Sequence edits in a nanobody modelled against Muscle-specific 20

The starting design was a 125-residue nanobody (VHH) that sat against its target, Muscle-specific 20 from Malacalcyonacea, through two of its binding loops, CDR2 and CDR3. All structures and all changes in binding described here came from computation, and none was measured. Residues are numbered sequentially along each chain shown, not by an antibody scheme.

Target sequence (possibly a single domain of the protein): MAVENAEWEQTAREWIETVGGFKLGSDSLQHELKNGIALCNFINALQPGSVQKVSKLPGPFNQMENIKAFLDAVEKYGLAKEDTFVTVDLFEGRNMKQVIRTIYAIGRKAQEKNAPYPPLGPRESKENRRDFTKEQLEAGKHVVAMRF

Starting nanobody sequence: QVQLVESGGGLVQAGGSLRLSCAASGRTSSIKVVGWFRQAPGKEREFVAAIDLPSDSTYYADSVKGRFTISRDNAKNTVYLQMNSLKPEDTAVYYCAAKISYLGPLTDPKRYDYWGQGTQVTVSS

CDR3 bridged two parts of the target. On one side, binder Y102 lay against target T18, P118 and R123, L103 met target E17 and K23, and G104 formed a backbone-to-backbone hydrogen bond with the helical T18. On the other, binder P105, L106 and T107 followed the proline-rich target loop from P116 to P118, with the L106 backbone hydrogen-bonded to that of P116. From CDR2, S57 touched target P119, while Y59 rested on target Y117 and bonded to its backbone. Each mutant was made from, and compared with, the best design so far, called the parent sequence.

1. The CDR3 edit Y102N gave a better predicted binder. The tyrosine had lain across target T18, P118 and R123. In a shifted pose, the asparagine kept the R123 contact, gave up P118 and formed a hydrogen bond to T18. A small polar residue may have suited the edge of the target helix better than a bulky ring. This mutant became the parent sequence.

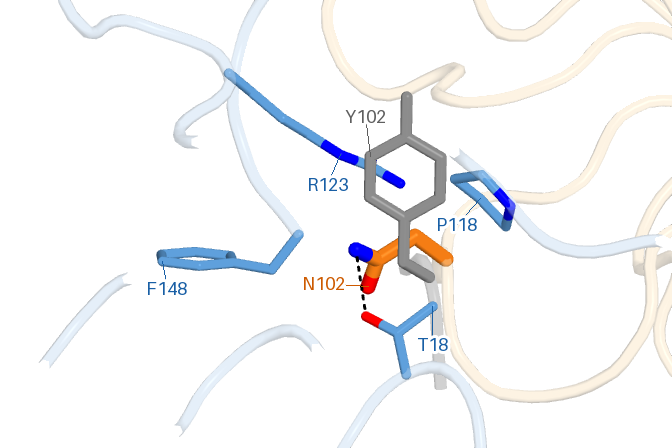
Y102N beside target T18, P118, R123 and F148, with the old side chain in gray, the new one in orange and target residues in blue. Here and below, any dashes link polar atoms that lie close in one sampled model; only those that persist from model to model count as bonds in the text.

2. Together, T58V in CDR2 and P105D in CDR3 made a far poorer predicted binder. Binder T58 had no consistent contact with the target, whereas P105 had rested on target Y117, and the mutant could not be placed reliably. Proline restrains a loop and offers a nonpolar ring to aromatic neighbours, and aspartate does neither. That was a plausible cause, although the two edits were not separated.

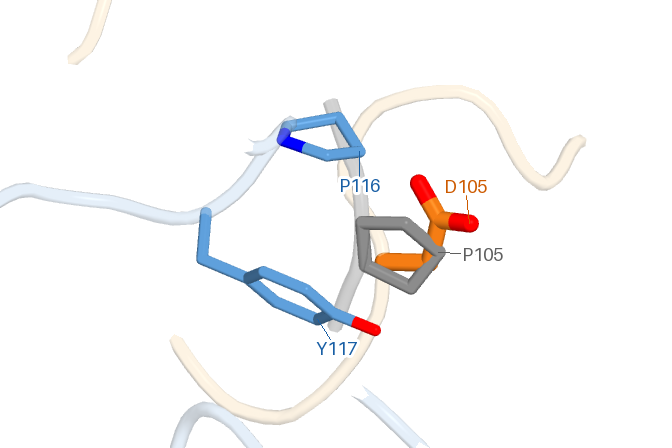
P105D with target P116 and Y117.

3. With L106N, the mutant was far inferior by the score. This CDR3 leucine had covered target P116, Y117 and P118 while bonding to P116 through its backbone, and no trustworthy pose emerged without it. Asparagine is of similar size but polar, so it was probably a poor match for this row of rings.

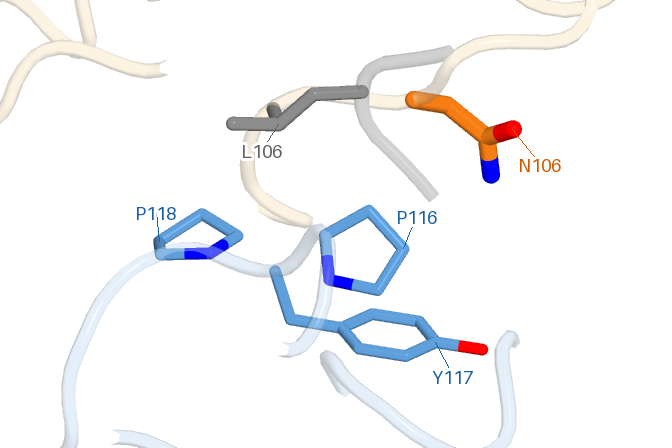
L106N laid onto the parent pose, near target P116, Y117 and P118.

4. The edit S55D in CDR2 produced a much poorer predicted binder. In the parent sequence, the serine touched target P119, but the mutant's position on the target was uncertain. A short, charged side chain is costly to withdraw from water, and a proline ring would have offered it little in return.

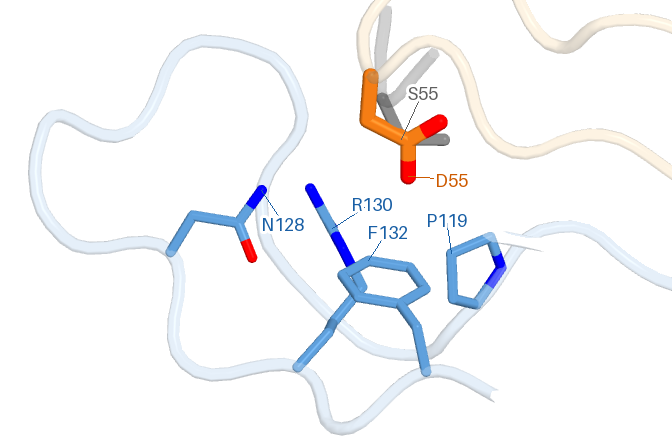
S55D laid onto the parent pose, near target P119, N128, R130 and F132.

5. S57N, also in CDR2, was inferior by the score. The serine had sat against target P119, whereas the asparagine only grazed P119 and Q111 as the pose shifted. The amide apparently added size without supplying a surface that fitted the proline.

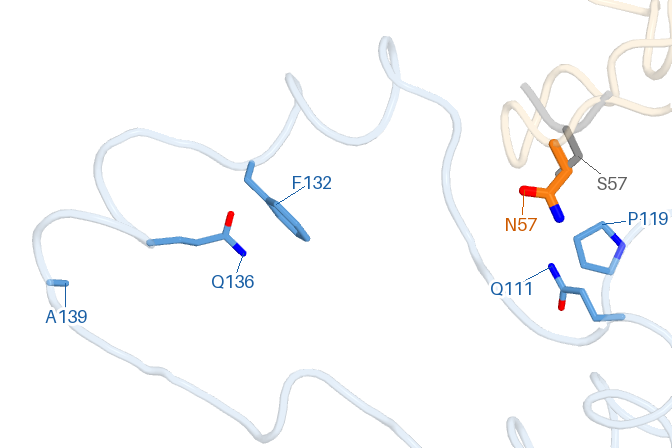
S57N with target Q111, P119, F132, Q136 and A139.

6. Combining the CDR2 edits P54G and T58K yielded a poorer predicted binder. Binder P54 had contacted target R123, and T58 had no regular partner. The nanobody adopted a different pose, in which G54 brushed target E124, R129 and Q136, and K58 brushed M146. Exchanging rigid proline for flexible glycine may have loosened the loop, but the lysine could also have been responsible.

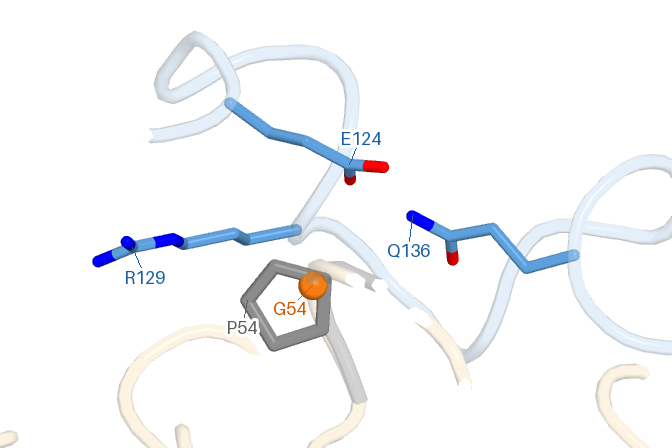
P54G near target E124, R129 and Q136, with the old binder laid onto the new pose.

7. The mutant carrying L53M in CDR2 and S101D in CDR3 was inferior to the parent sequence by the score. Neither position held a lasting contact with the target before or after, yet the pose shifted. The contacts did not explain the loss, which may have arisen indirectly through loop shape.

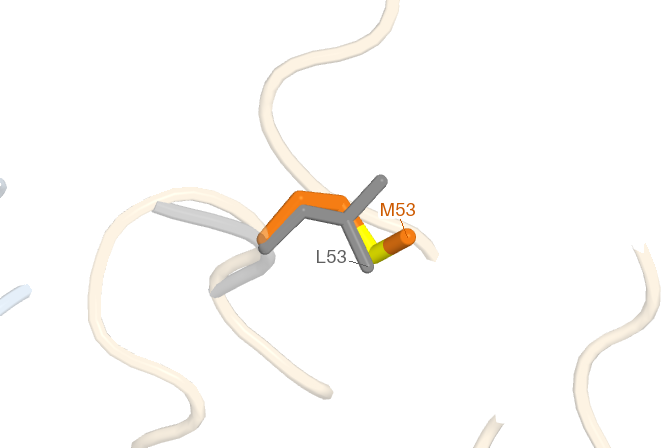
L53M with the old binder laid onto the new pose and no target residue close enough to be drawn.

8. L103F resulted in a far poorer predicted binder. The CDR3 leucine had leaned on target E17 in the helix, and the mutant had no dependable placement. Since both side chains are hydrophobic, shape was the likelier problem, with a broad, flat ring fitting less well than a compact branched chain.

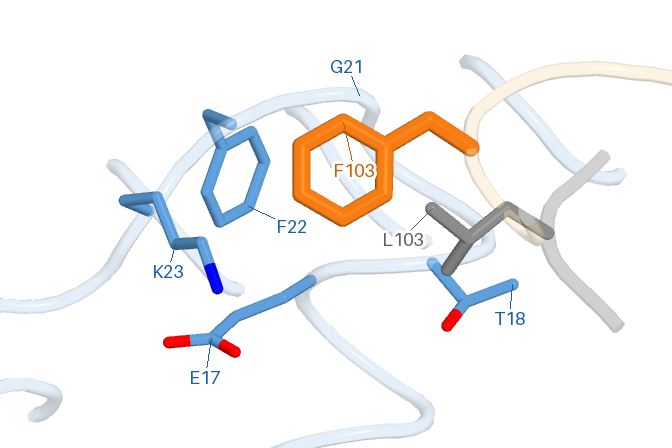
L103F with target E17, T18, G21, F22 and K23.

9. When Y59N in CDR2 was paired with L103R in CDR3, the mutant was greatly inferior by the score. The tyrosine had lain on target Y117 and bonded to its backbone, and the leucine had contacted target E17. Arginine might have been expected to pair with that glutamate, but no credible pose was found. The loss of either the aromatic ring or the compact leucine could have accounted for the result.

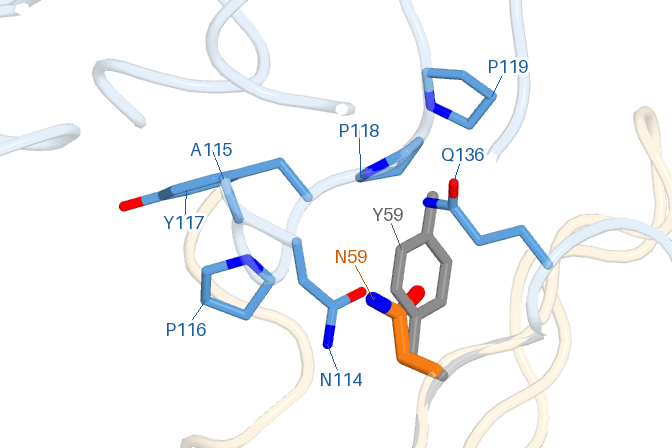
Y59N laid onto the parent pose, near target N114 to P119 and Q136.

10. S29F in CDR1, made along with P105V in CDR3, gave a much poorer predicted binder. Binder S29 had no stable target contact, while P105 had met target Y117, and the modelled complex became unreliable. Valine is nonpolar but lacks the ring that fixes proline's backbone, so lost restraint would fit both this mutant and the one with P105D. An effect of S29F could not be excluded.

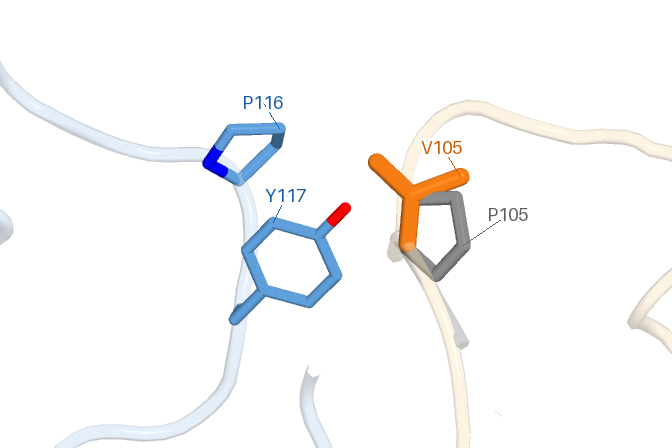
P105V laid onto the parent pose, near target P116 and Y117.

11. By the score, P54E in CDR2 was far inferior. The proline had contacted target R123, and although glutamate can form a salt bridge with arginine, the mutant could not be positioned with confidence. As in the mutant containing P54G, the proline's hold on the shape of CDR2 may have been what was missing.

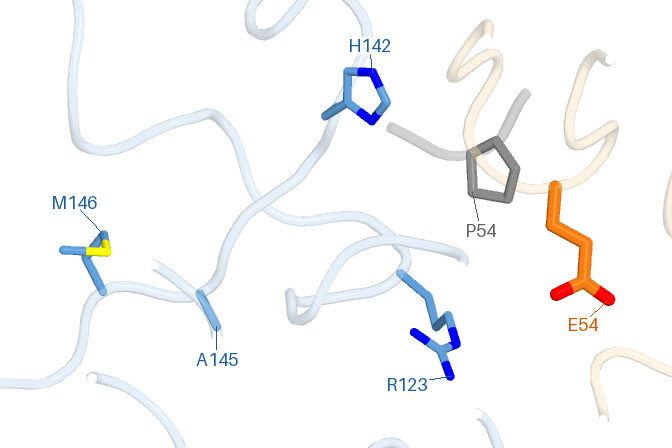
P54E with target R123, H142, A145 and M146.

12. The CDR2 pair S55R and S57W was superior by the score. Both serines had touched only target P119. After a shift in pose, R55 lay against P118 and W57 spanned Y117, P118 and P119. Binder Y59 moved its hydrogen bond from the backbone of target Y117 to that of N114 and gained contacts with N114 and A115, while L106 lost its packing against P116 and Y117. Tryptophan's broad face suits proline rings, and arginine, unlike aspartate, has a long stem that can lie along one. This comparison could not divide the credit, and both edits entered the parent sequence.

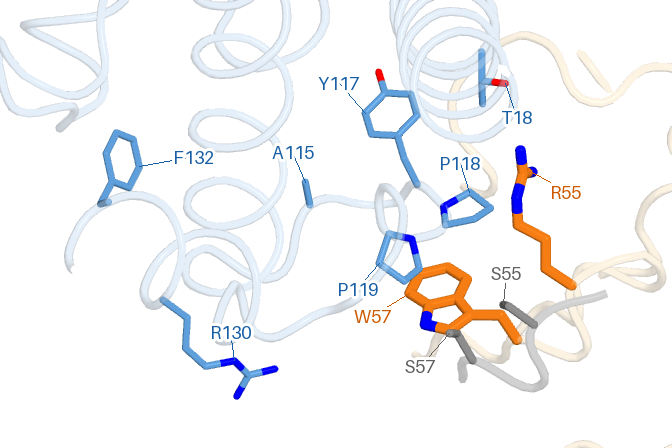
S57W and S55R with target T18, A115, Y117, P118, P119, R130 and F132.

13. P105E in CDR3 made a far poorer predicted binder. The glutamate touched target P116 and Y117 just as the proline had, and binder R55 even gained a hydrogen bond to target T18, so lost contacts did not account for the outcome. This edit isolated position 105. Taken with the aspartate and valine mutants, it suggested that proline's ring and rigidity mattered more than mere contact.

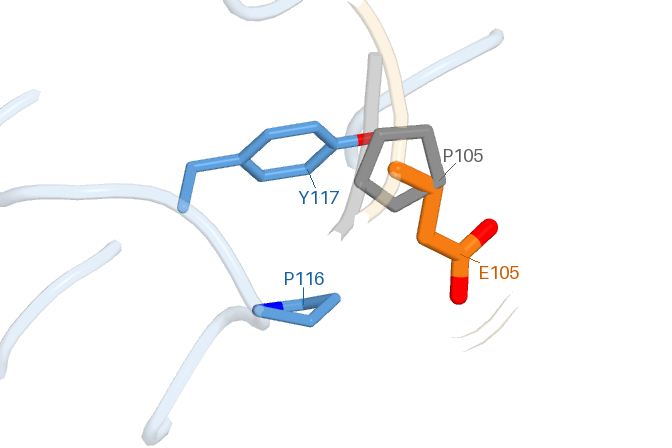
P105E with target P116 and Y117.

14. The mutant with G104Y in CDR3 was very much inferior by the score. Glycine's backbone hydrogen bond to target T18 gave way to tyrosine contacts with T18, Y117 and P118. Binder R55 gained a bond to T18, but D52 lost target P118, and L103 lost G21 and K23. Having no side chain probably let the loop approach the helix closely, and the added ring appeared to disrupt that fit.

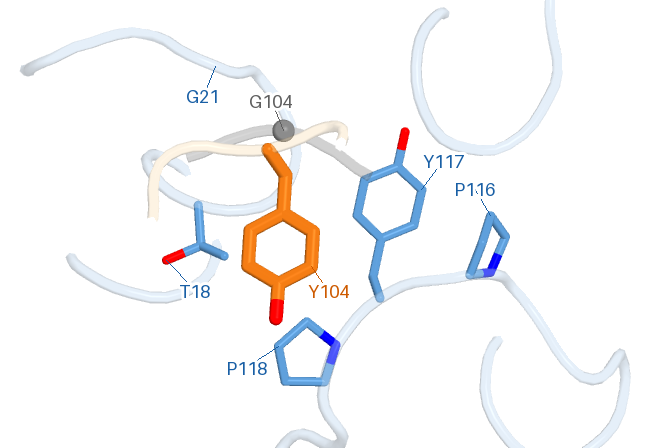
G104Y with target T18, G21, P116, Y117 and P118.

15. V33A in CDR1 led to a better predicted binder. Neither valine nor alanine touched the target consistently, but binder N102 gained a backbone hydrogen bond to target T18. The smaller side chain may have left room for CDR3 to settle, although any such effect was indirect. The edit was carried into the parent sequence.

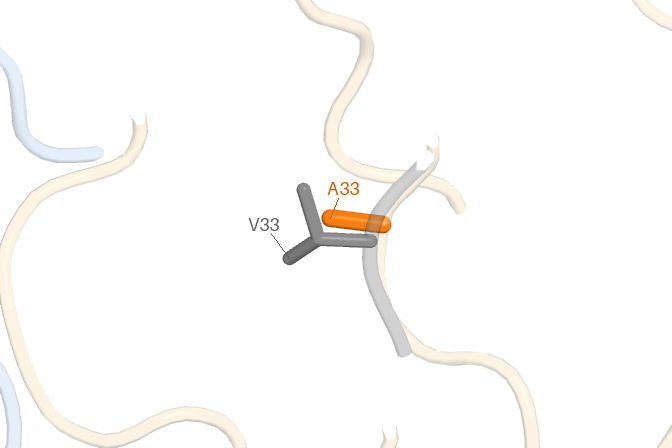
V33A, with no target residue close enough to be drawn.

16. The reversion W57S in CDR2 was far inferior by the score. Where tryptophan had covered target Y117, P118 and P119, serine reached only P119, and the pose shifted. Binder R55 left P118 and bonded to the backbones of target P119 and G121, and L106 gained contact with P118, but Y59 lost its bond to N114 and its contact with A115. Because R55 was still present, this mutant showed that the tryptophan itself was important in this sequence.

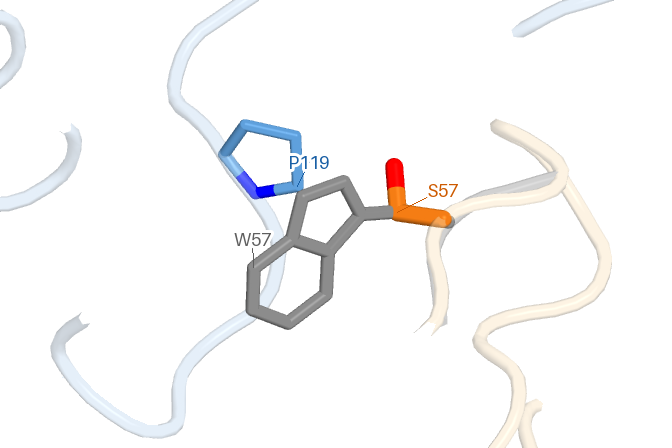
W57S near target P119, with the old binder laid onto the new pose.

17. W57M gave a far poorer predicted binder than the parent sequence. Methionine kept only P119 of the tryptophan's three target partners. The pose shifted, binder R55 again moved from target P118 to the backbones of P119 and G121, and Y59 lost its hold on N114. With serine, asparagine and methionine all confined largely to P119, the position seemed to call for a wide aromatic face, beyond simple hydrophobicity.

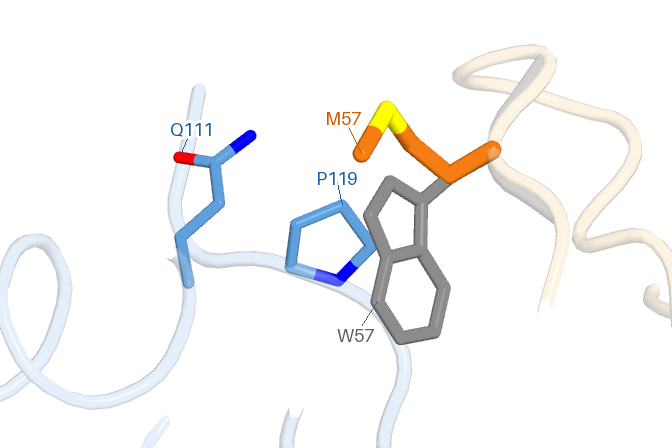
W57M near target Q111 and P119, with the old binder laid onto the new pose.

The best design overall was mutant 15, which carried V33A, S55R, S57W and Y102N. It was a far better predicted binder than the starting design, and its interface was modelled with confidence.

Final nanobody sequence: QVQLVESGGGLVQAGGSLRLSCAASGRTSSIKAVGWFRQAPGKEREFVAAIDLPRDWTYYADSVKGRFTISRDNAKNTVYLQMNSLKPEDTAVYYCAAKISNLGPLTDPKRYDYWGQGTQVTVSS

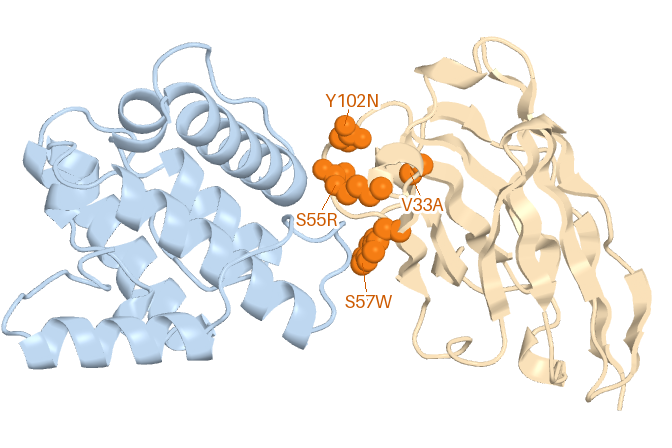
The whole final complex, with the target in pale blue, the binder in pale orange and side chains that differ from the start as orange spheres.

The predictions favored a binder that covered the target loop from N114 to P119 with rings and nonpolar surface. Tryptophan at binder position 57 spanned Y117 to P119, tyrosine at 59 lay along N114 to P116 and bonded to the N114 backbone, and proline at 105 met P116 and Y117. Leucine was preferred to asparagine at 106, whose backbone bonded to P116. Binder T107 also contacted P116, and D52 and R55 contacted P118, though their individual contributions were not isolated.

At the target helix, the predictions favored a close approach to T18, with a small polar asparagine at binder position 102 and glycine at 104, both bonding through the backbone. A compact leucine at 103 fitted against E17 and G21 to K23, and away from the interface, alanine was preferred to valine at 33. The changes to avoid were replacing the prolines at 54 and 105, placing aromatic bulk at 103 or 104, introducing aspartate at 55, and shrinking the tryptophan at 57. New contacts or hydrogen bonds did not compensate when these features were disturbed.